User: The target is a HigA family addiction module antidote protein from Gammaproteobacteria.

Target sequence: MACMHPGKVLLQQYLAPLKLSQNKLARAIKVPPRRINEIVHAKRAVTADTATRLAIYFGGSATYWMHLQAEYDIEKVRKTITIQLSTIPSPLHATPELIDDGKKLPHPTPTNNIKNRIMR

Starting minibinder: SRLARRIERMRRLQDRMLLRLESGRLSPREEERLQDRFDEVDLRVTKKIVRYDARVAAGLEDQDDEDDEDDQ

Here is the predicted structure of the unmutated complex.
């Protein structure tokens, strides 16, 4: 499955299997029902505040929810402005010398911290 | 698709219910009854969303003719 909005994950992997309504979740984590409703329908992003409340209630970590949201947002950008993105140079990309895996240096130098700070 | 349109209609219904709940004009009993009705709609739309998402994941996103008996 491509990157799902975190609200779809919430619905499919938590609310539906647990037969838990949006109202009951909202009351349990002390947010307005509209927030949960909009998240489930992919009309509202999961914020750090909501992610923290979900992690407390369902277990796990708030960063799990934030990661889902970040991946969704990035994928949406990629689909929306693909042509503009293709014109952005990648001066630090590895050449076609692909490295299997093993955390070798495919292209970016080992001093990523310094170079990353120079890149805006 | 017919399933996607039905889900959107149900989302709009939920939005209207939320507006009423947020209005501050409901008695406690009216509010409880509206929340119960919201939960009923919630369960129904949840099933349709799960079905729709399963179709998309399987590459069976319909054009008009893949909705089943839940279509009217």

All structures and binding outcomes here are computed predictions, not measurements.

The first round changes binder Arg11 to Gln. In helix 1, this arginine rests against target His41 and Lys43. True or false: the variant binds less tightly than the starting template.

Model: True, it is predicted to bind less tightly. No reliable bound arrangement emerges, so its contacts are unknown. Arginine's long side chain may provide packing that outweighs the cost of sitting near the like charge of target Lys43. Arg11 stays.

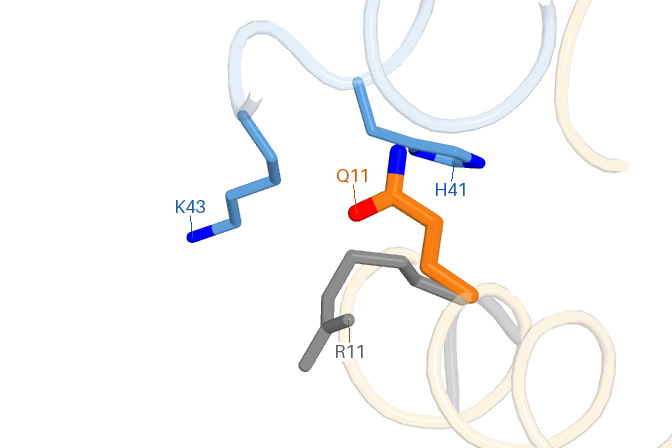
Arg11 to Gln is overlaid on the template's pose near target His41 and Lys43, with the old side chain gray, the new one orange and target residues blue. Each close-up shows one of several predicted models, with close polar atoms joined by dashes; some don't hold up in repeat predictions, and the text doesn't count them.

User: Binder Asp42, in helix 2, lies against target Gln22 and hydrogen bonds to its backbone and side chain. How does Asp42 to Gln compare with the template?

Model: Predicted binding is far weaker, and the variant cannot be placed with confidence. Glutamine is longer and uncharged, which probably spoils the fit of those hydrogen bonds. The edit is dropped.

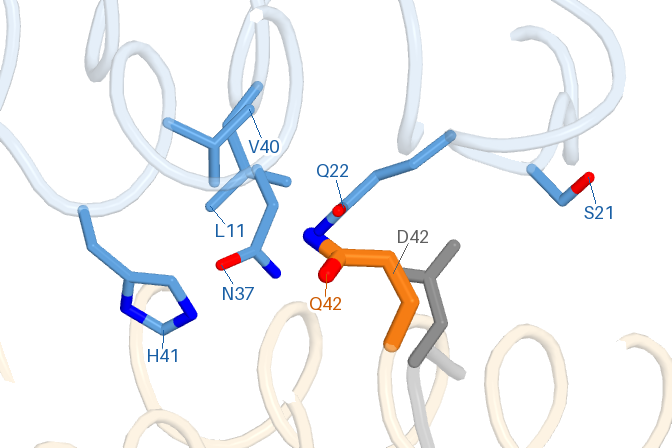
Asp42 to Gln is overlaid on the template's pose, with target residues including Ser21, Gln22 and Asn37.

User: Back at the binder arginine beside target His41 and Lys43, does Arg11 to His improve affinity?

Model: No, predicted affinity drops, again without a dependable pose. Histidine and glutamine both reduce the positive charge near target Lys43, yet both fare worse, suggesting that arginine's reach matters more than the repulsion.

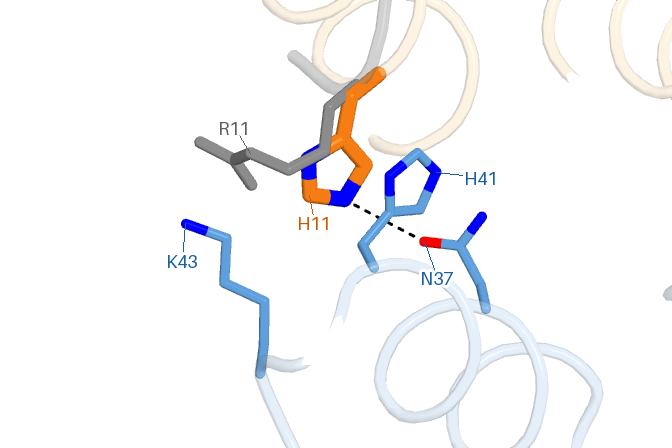
Arg11 to His is shown with target Asn37, His41 and Lys43.

User: Binder Glu22, in helix 1, leans on target Arg34 and forms a salt bridge with it. What does Glu22 to Asp do to the strength of the complex?

Model: It greatly weakens the modelled complex, leaving no trustworthy pose. Aspartate keeps the charge but is one carbon shorter, so it may not reach the arginine well. The template is unchanged.

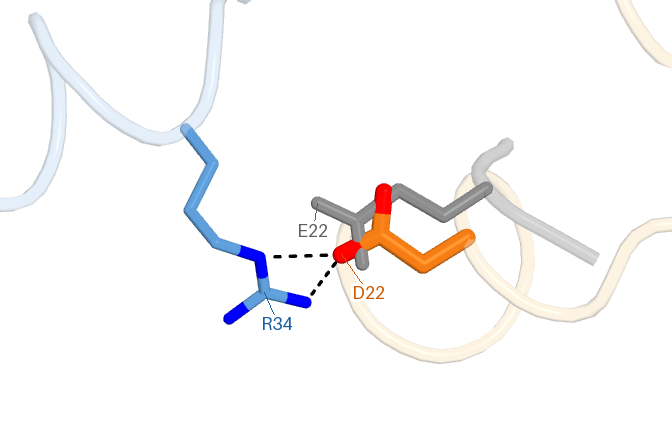
Glu22 to Asp is shown with target Arg34.

User: Binder Leu19, also in helix 1, only grazes target Arg34. True or false: Leu19 to Asp loosens binding relative to the template.

Model: False; predicted binding is tighter. Asp19 forms a salt bridge with target Arg34, joining binder Asp15 and Glu22 around that arginine. The gain likely comes from turning a marginal hydrophobic contact into a charge pair. Asp19 enters the template.

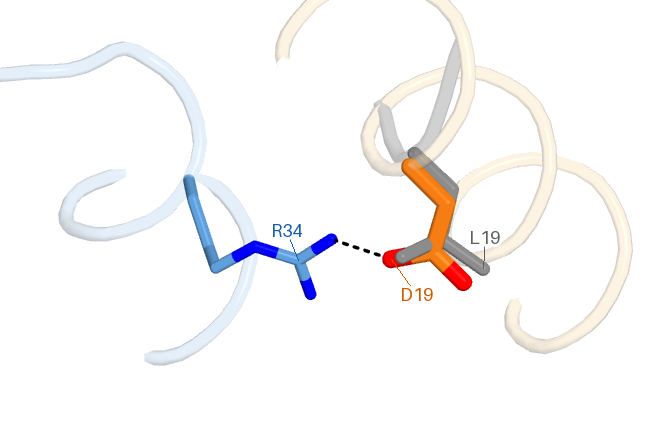
Leu19 to Asp is shown with target Arg34.

User: Asp42 to Thr replaces the binder aspartate that hydrogen bonds to target Gln22. Describe how it binds compared with the updated template.

Model: It is expected to bind far more weakly. Threonine still touches target Gln22 but loses the hydrogen bonds, and a new contact between binder Asp39 and target Ser21 does not compensate. A short hydroxyl side chain seems a poor substitute for the carboxylate, so Asp42 stays.

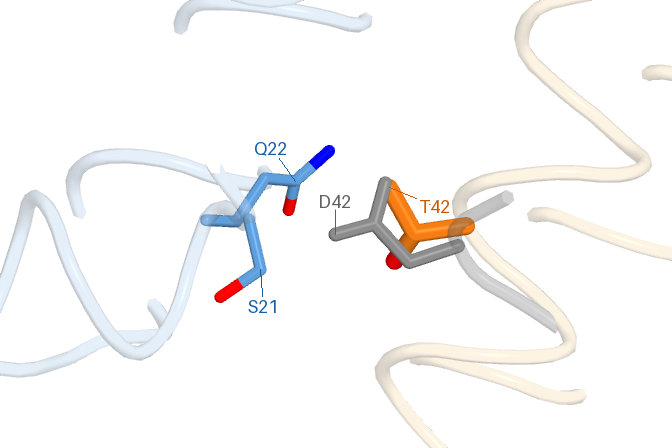
Asp42 to Thr is shown with target Ser21 and Gln22.

User: Binder Gln35, in helix 2, hydrogen bonds to target Asn23. Does Gln35 to His improve affinity?

Model: Yes, computed affinity improves. His35 keeps a hydrogen bond to target Asn23 and adds one involving the backbone, which may seat this part of the helix better. Meanwhile, binder Phe38 loses touch with that asparagine, and binder Asp42 loses its bond to the side chain of target Gln22. His35 is carried forward.

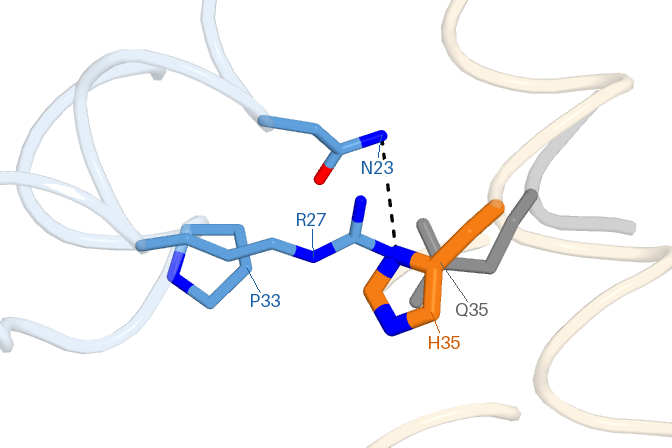
Gln35 to His is shown with target Asn23, Arg27 and Pro33.

User: Glu22 to Gln changes the binder glutamate that pairs with target Arg34. What does it do to the strength of the complex?

Model: It weakens it sharply in the prediction. The glutamine still lies against target Arg34 and hydrogen bonds to it, and binder Asp42 regains its bond to target Gln22, but this position's salt bridge is gone. Together with the aspartate result, that suggests a need for both length and negative charge. Glu22 stays.

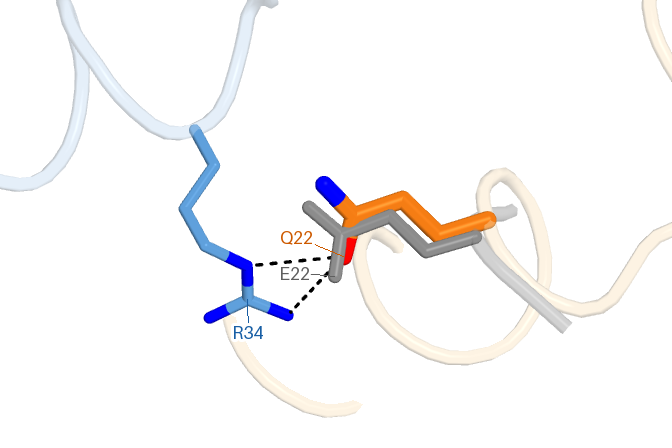
Glu22 to Gln is shown with target Arg34.

User: Binder Phe38, in helix 2, sits against target Gln22 and Asn37. True or false: the Phe38 to Met variant binds less tightly than the template.

Model: False; it is predicted to bind more tightly. Methionine contacts target Asn23 and Pro33 instead. Binder Leu21 now reaches target Pro33, binder His35 meets target Arg27, and binder Asp39 shifts its packing from target Asn23 to Ser21. A slimmer, flexible side chain plausibly lets both helices settle onto the surface. Met38 joins the template.

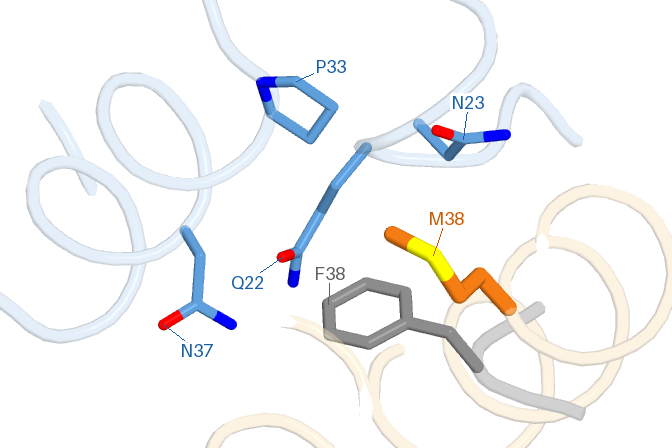
Phe38 to Met is shown with target Gln22, Asn23, Pro33 and Asn37.

User: Binder His35 now hydrogen bonds to target Asn23 and rests on target Arg27. How does His35 to Glu compare with the template?

Model: Modelled binding is about the same. Glutamate forms a salt bridge with target Arg27 but gives up the bonds to Asn23, and binder Met38 loses contact with target Pro33. Gains and losses appear to cancel, and His35 remains.

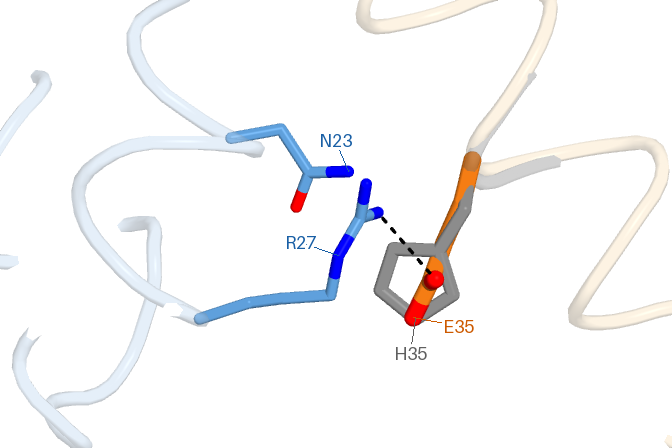
His35 to Glu is shown with target Asn23 and Arg27.

User: Binder Leu18, in helix 1, nestles against target Pro33, Arg34 and Asn37. Does Leu18 to Glu improve affinity?

Model: No, predicted affinity is steady. Glu18 gains a salt bridge to target Arg34 and still touches Asn37, but leaves Pro33. Binder Gln14 adds packing against target Asn37, while binder Glu22 and Leu43 lose theirs against target Arg34 and Leu20, respectively. Another acid near that arginine may only just repay the lost packing. Leu18 stays.

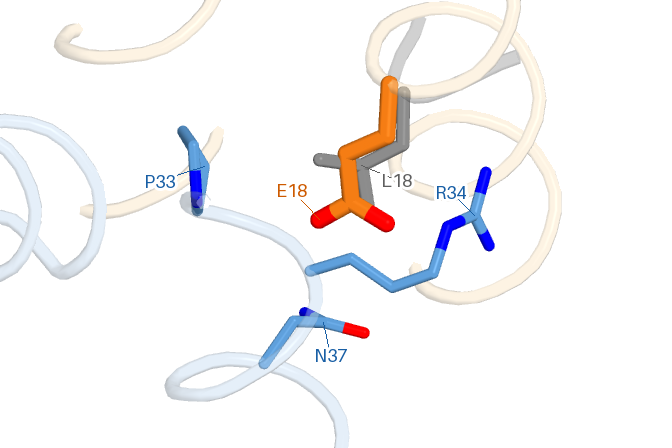
Leu18 to Glu is shown with target Pro33, Arg34 and Asn37.

User: Binder Met38 touches target Asn23 and Pro33. What does Met38 to Val do to the strength of the complex?

Model: Nothing notable in the prediction. Valine keeps the contact with target Asn23, though neither it nor binder Leu21 reaches target Pro33. A smaller hydrophobic residue seems adequate here, but the template retains Met38.

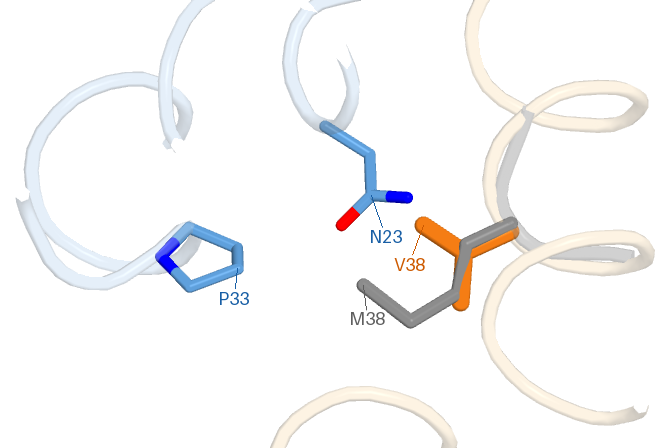
Met38 to Val is shown with target Asn23 and Pro33.

User: Binder Asp39, in helix 2, hydrogen bonds to target Ser21 and Asn23 and lies against Lys24. True or false: Asp39 to Leu binds less tightly than the template.

Model: True, predicted binding is much weaker, with no reliable placement on the target. Leucine's side chain cannot hydrogen bond, so it probably leaves this polar patch without a partner. The edit is dropped.

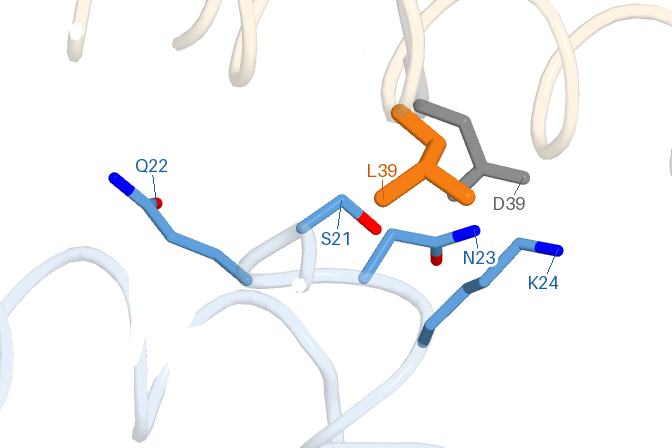
Asp39 to Leu is overlaid on the template's pose near target Ser21, Gln22, Asn23 and Lys24.

User: Met38 to Trp replaces the binder methionine next to target Asn23 and Pro33. Describe its binding relative to the template.

Model: It is computed to bind far more weakly. Tryptophan contacts target Gln22, Asn23 and Asn37, and binder Asp39 and Asp42 gain contacts nearby. On helix 1, however, binder Gln14 loses its hydrogen bonds to target Asn37 and His41, and binder Leu21 leaves target Pro33. The bulky ring may wedge that helix away. Met38 stays.

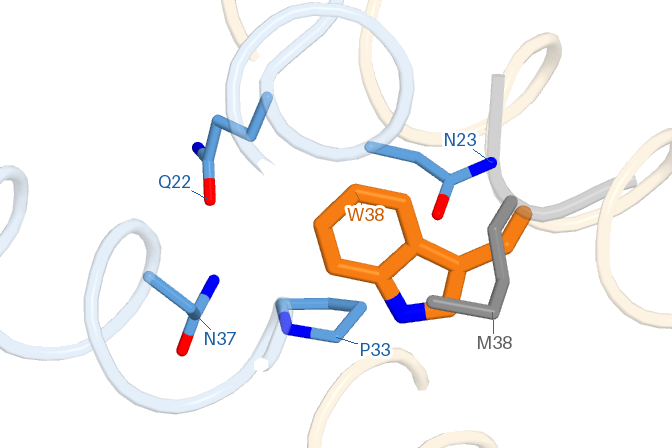
Met38 to Trp is shown with target Gln22, Asn23, Pro33 and Asn37.

User: Binder Leu43, in helix 2, covers target loop residues Lys19, Leu20 and Ser21. Does Leu43 to Phe improve affinity?

Model: No, expected affinity holds level. Phenylalanine covers the same residues, and binder Asp39 gains a salt bridge to target Lys24 without evident benefit. The loop seems to accept either hydrophobic side chain. Leu43 is retained.

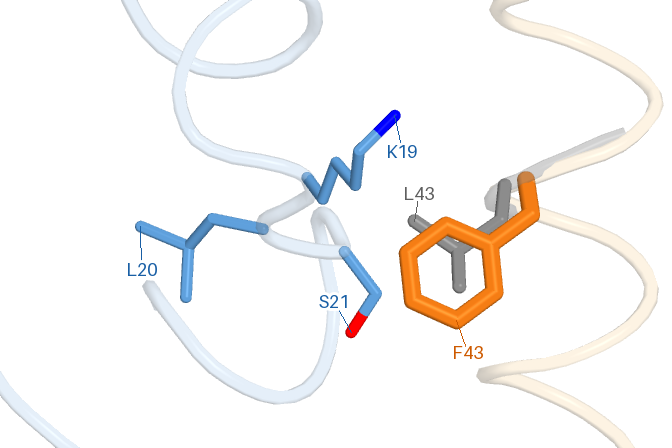
Leu43 to Phe is shown with target Lys19, Leu20 and Ser21.

User: Binder Glu8, in helix 1, has no consistent contact with the target. What does Glu8 to Ala do to the strength of the complex?

Model: Its predicted strength hardly changes. Alanine makes no lasting contact either, so the position probably contributes little to the interface. The template keeps Glu8.

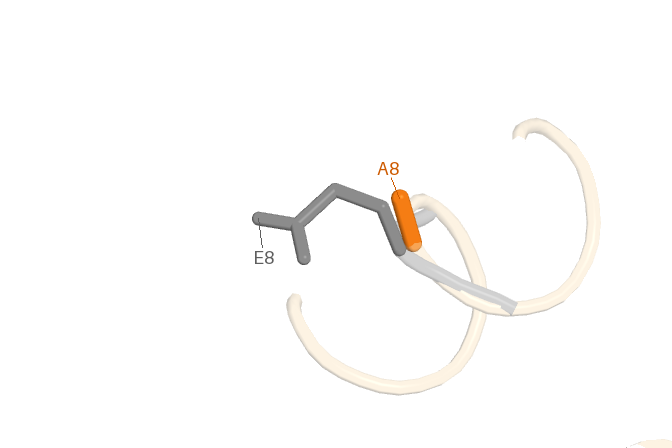
Glu8 to Ala is shown with no target residue close enough to draw.

User: Binder Asp42 now sits against target Ser21 and Gln22 and hydrogen bonds to the backbone of target Gln22 and Asn23. True or false: Asp42 to Val binds less tightly than the template.

Model: True, modelled binding is far weaker, and no convincing pose appears. Valine's side chain cannot accept hydrogen bonds from the target backbone. As with glutamine and threonine, the likely problem is the loss of a compact carboxylate. Asp42 stays.

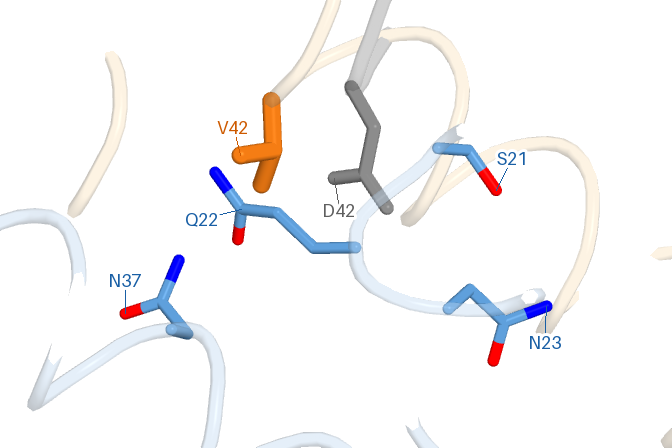
Asp42 to Val is overlaid on the template's pose near target Ser21, Gln22, Asn23 and Asn37.

User: Binder Thr46, in helix 2, rests on target Leu11 and Ala16. How does Thr46 to Gly compare with the template?

Model: It is predicted to bind about equally well. Glycine only brushes target Leu11, and the contacts do not explain why the lost packing costs so little. Thr46 remains.

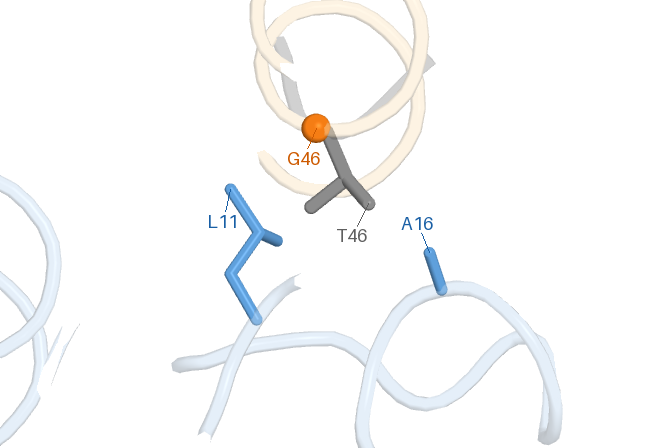
Thr46 to Gly is shown with target Leu11 and Ala16.

User: Which design ranks best overall?

Model: The template carrying Leu19 to Asp, Gln35 to His and Phe38 to Met. Its predicted binding is far better than the starting design's, and its interface is modelled with confidence.

Its sequence: SRLARRIERMRRLQDRMLDRLESGRLSPREEERLHDRMDEVDLRVTKKIVRYDARVAAGLEDQDDEDDEDDQ

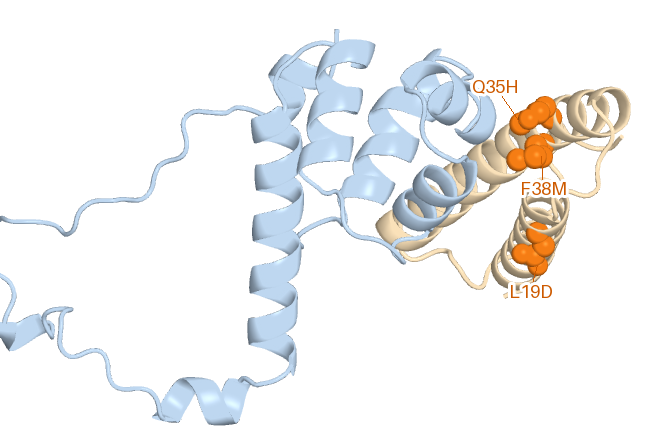
The whole complex shows the target in pale blue and the binder in pale orange, with side chains that differ from the start as orange spheres.

User: What does this target want from a binder?

Model: On helix 1, the predictions favor acids around target Arg34: binder Asp15, Asp19 and Glu22, the last apparently needing both its charge and its reach. Beside target His41, they prefer binder Arg11 to glutamine or histidine. Binder Gln14 hydrogen bonds to target Asn37 and His41, though no edit tests it or Asp15 directly.

On helix 2, they favor polar partners for the target stretch from Ser21 to Lys24, especially binder Asp39 and Asp42. Binder position 35 does better with histidine than glutamine, and glutamate does about as well as histidine while pairing with target Arg27. Position 38 suits a modest hydrophobic side chain, methionine or valine.

Binder positions 8, 18, 43 and 46 tolerate the edits tried without predicted gain. The predictions argue against shortening or neutralizing binder Glu22, making Asp39 hydrophobic, replacing Asp42, or placing a large aromatic ring at position 38.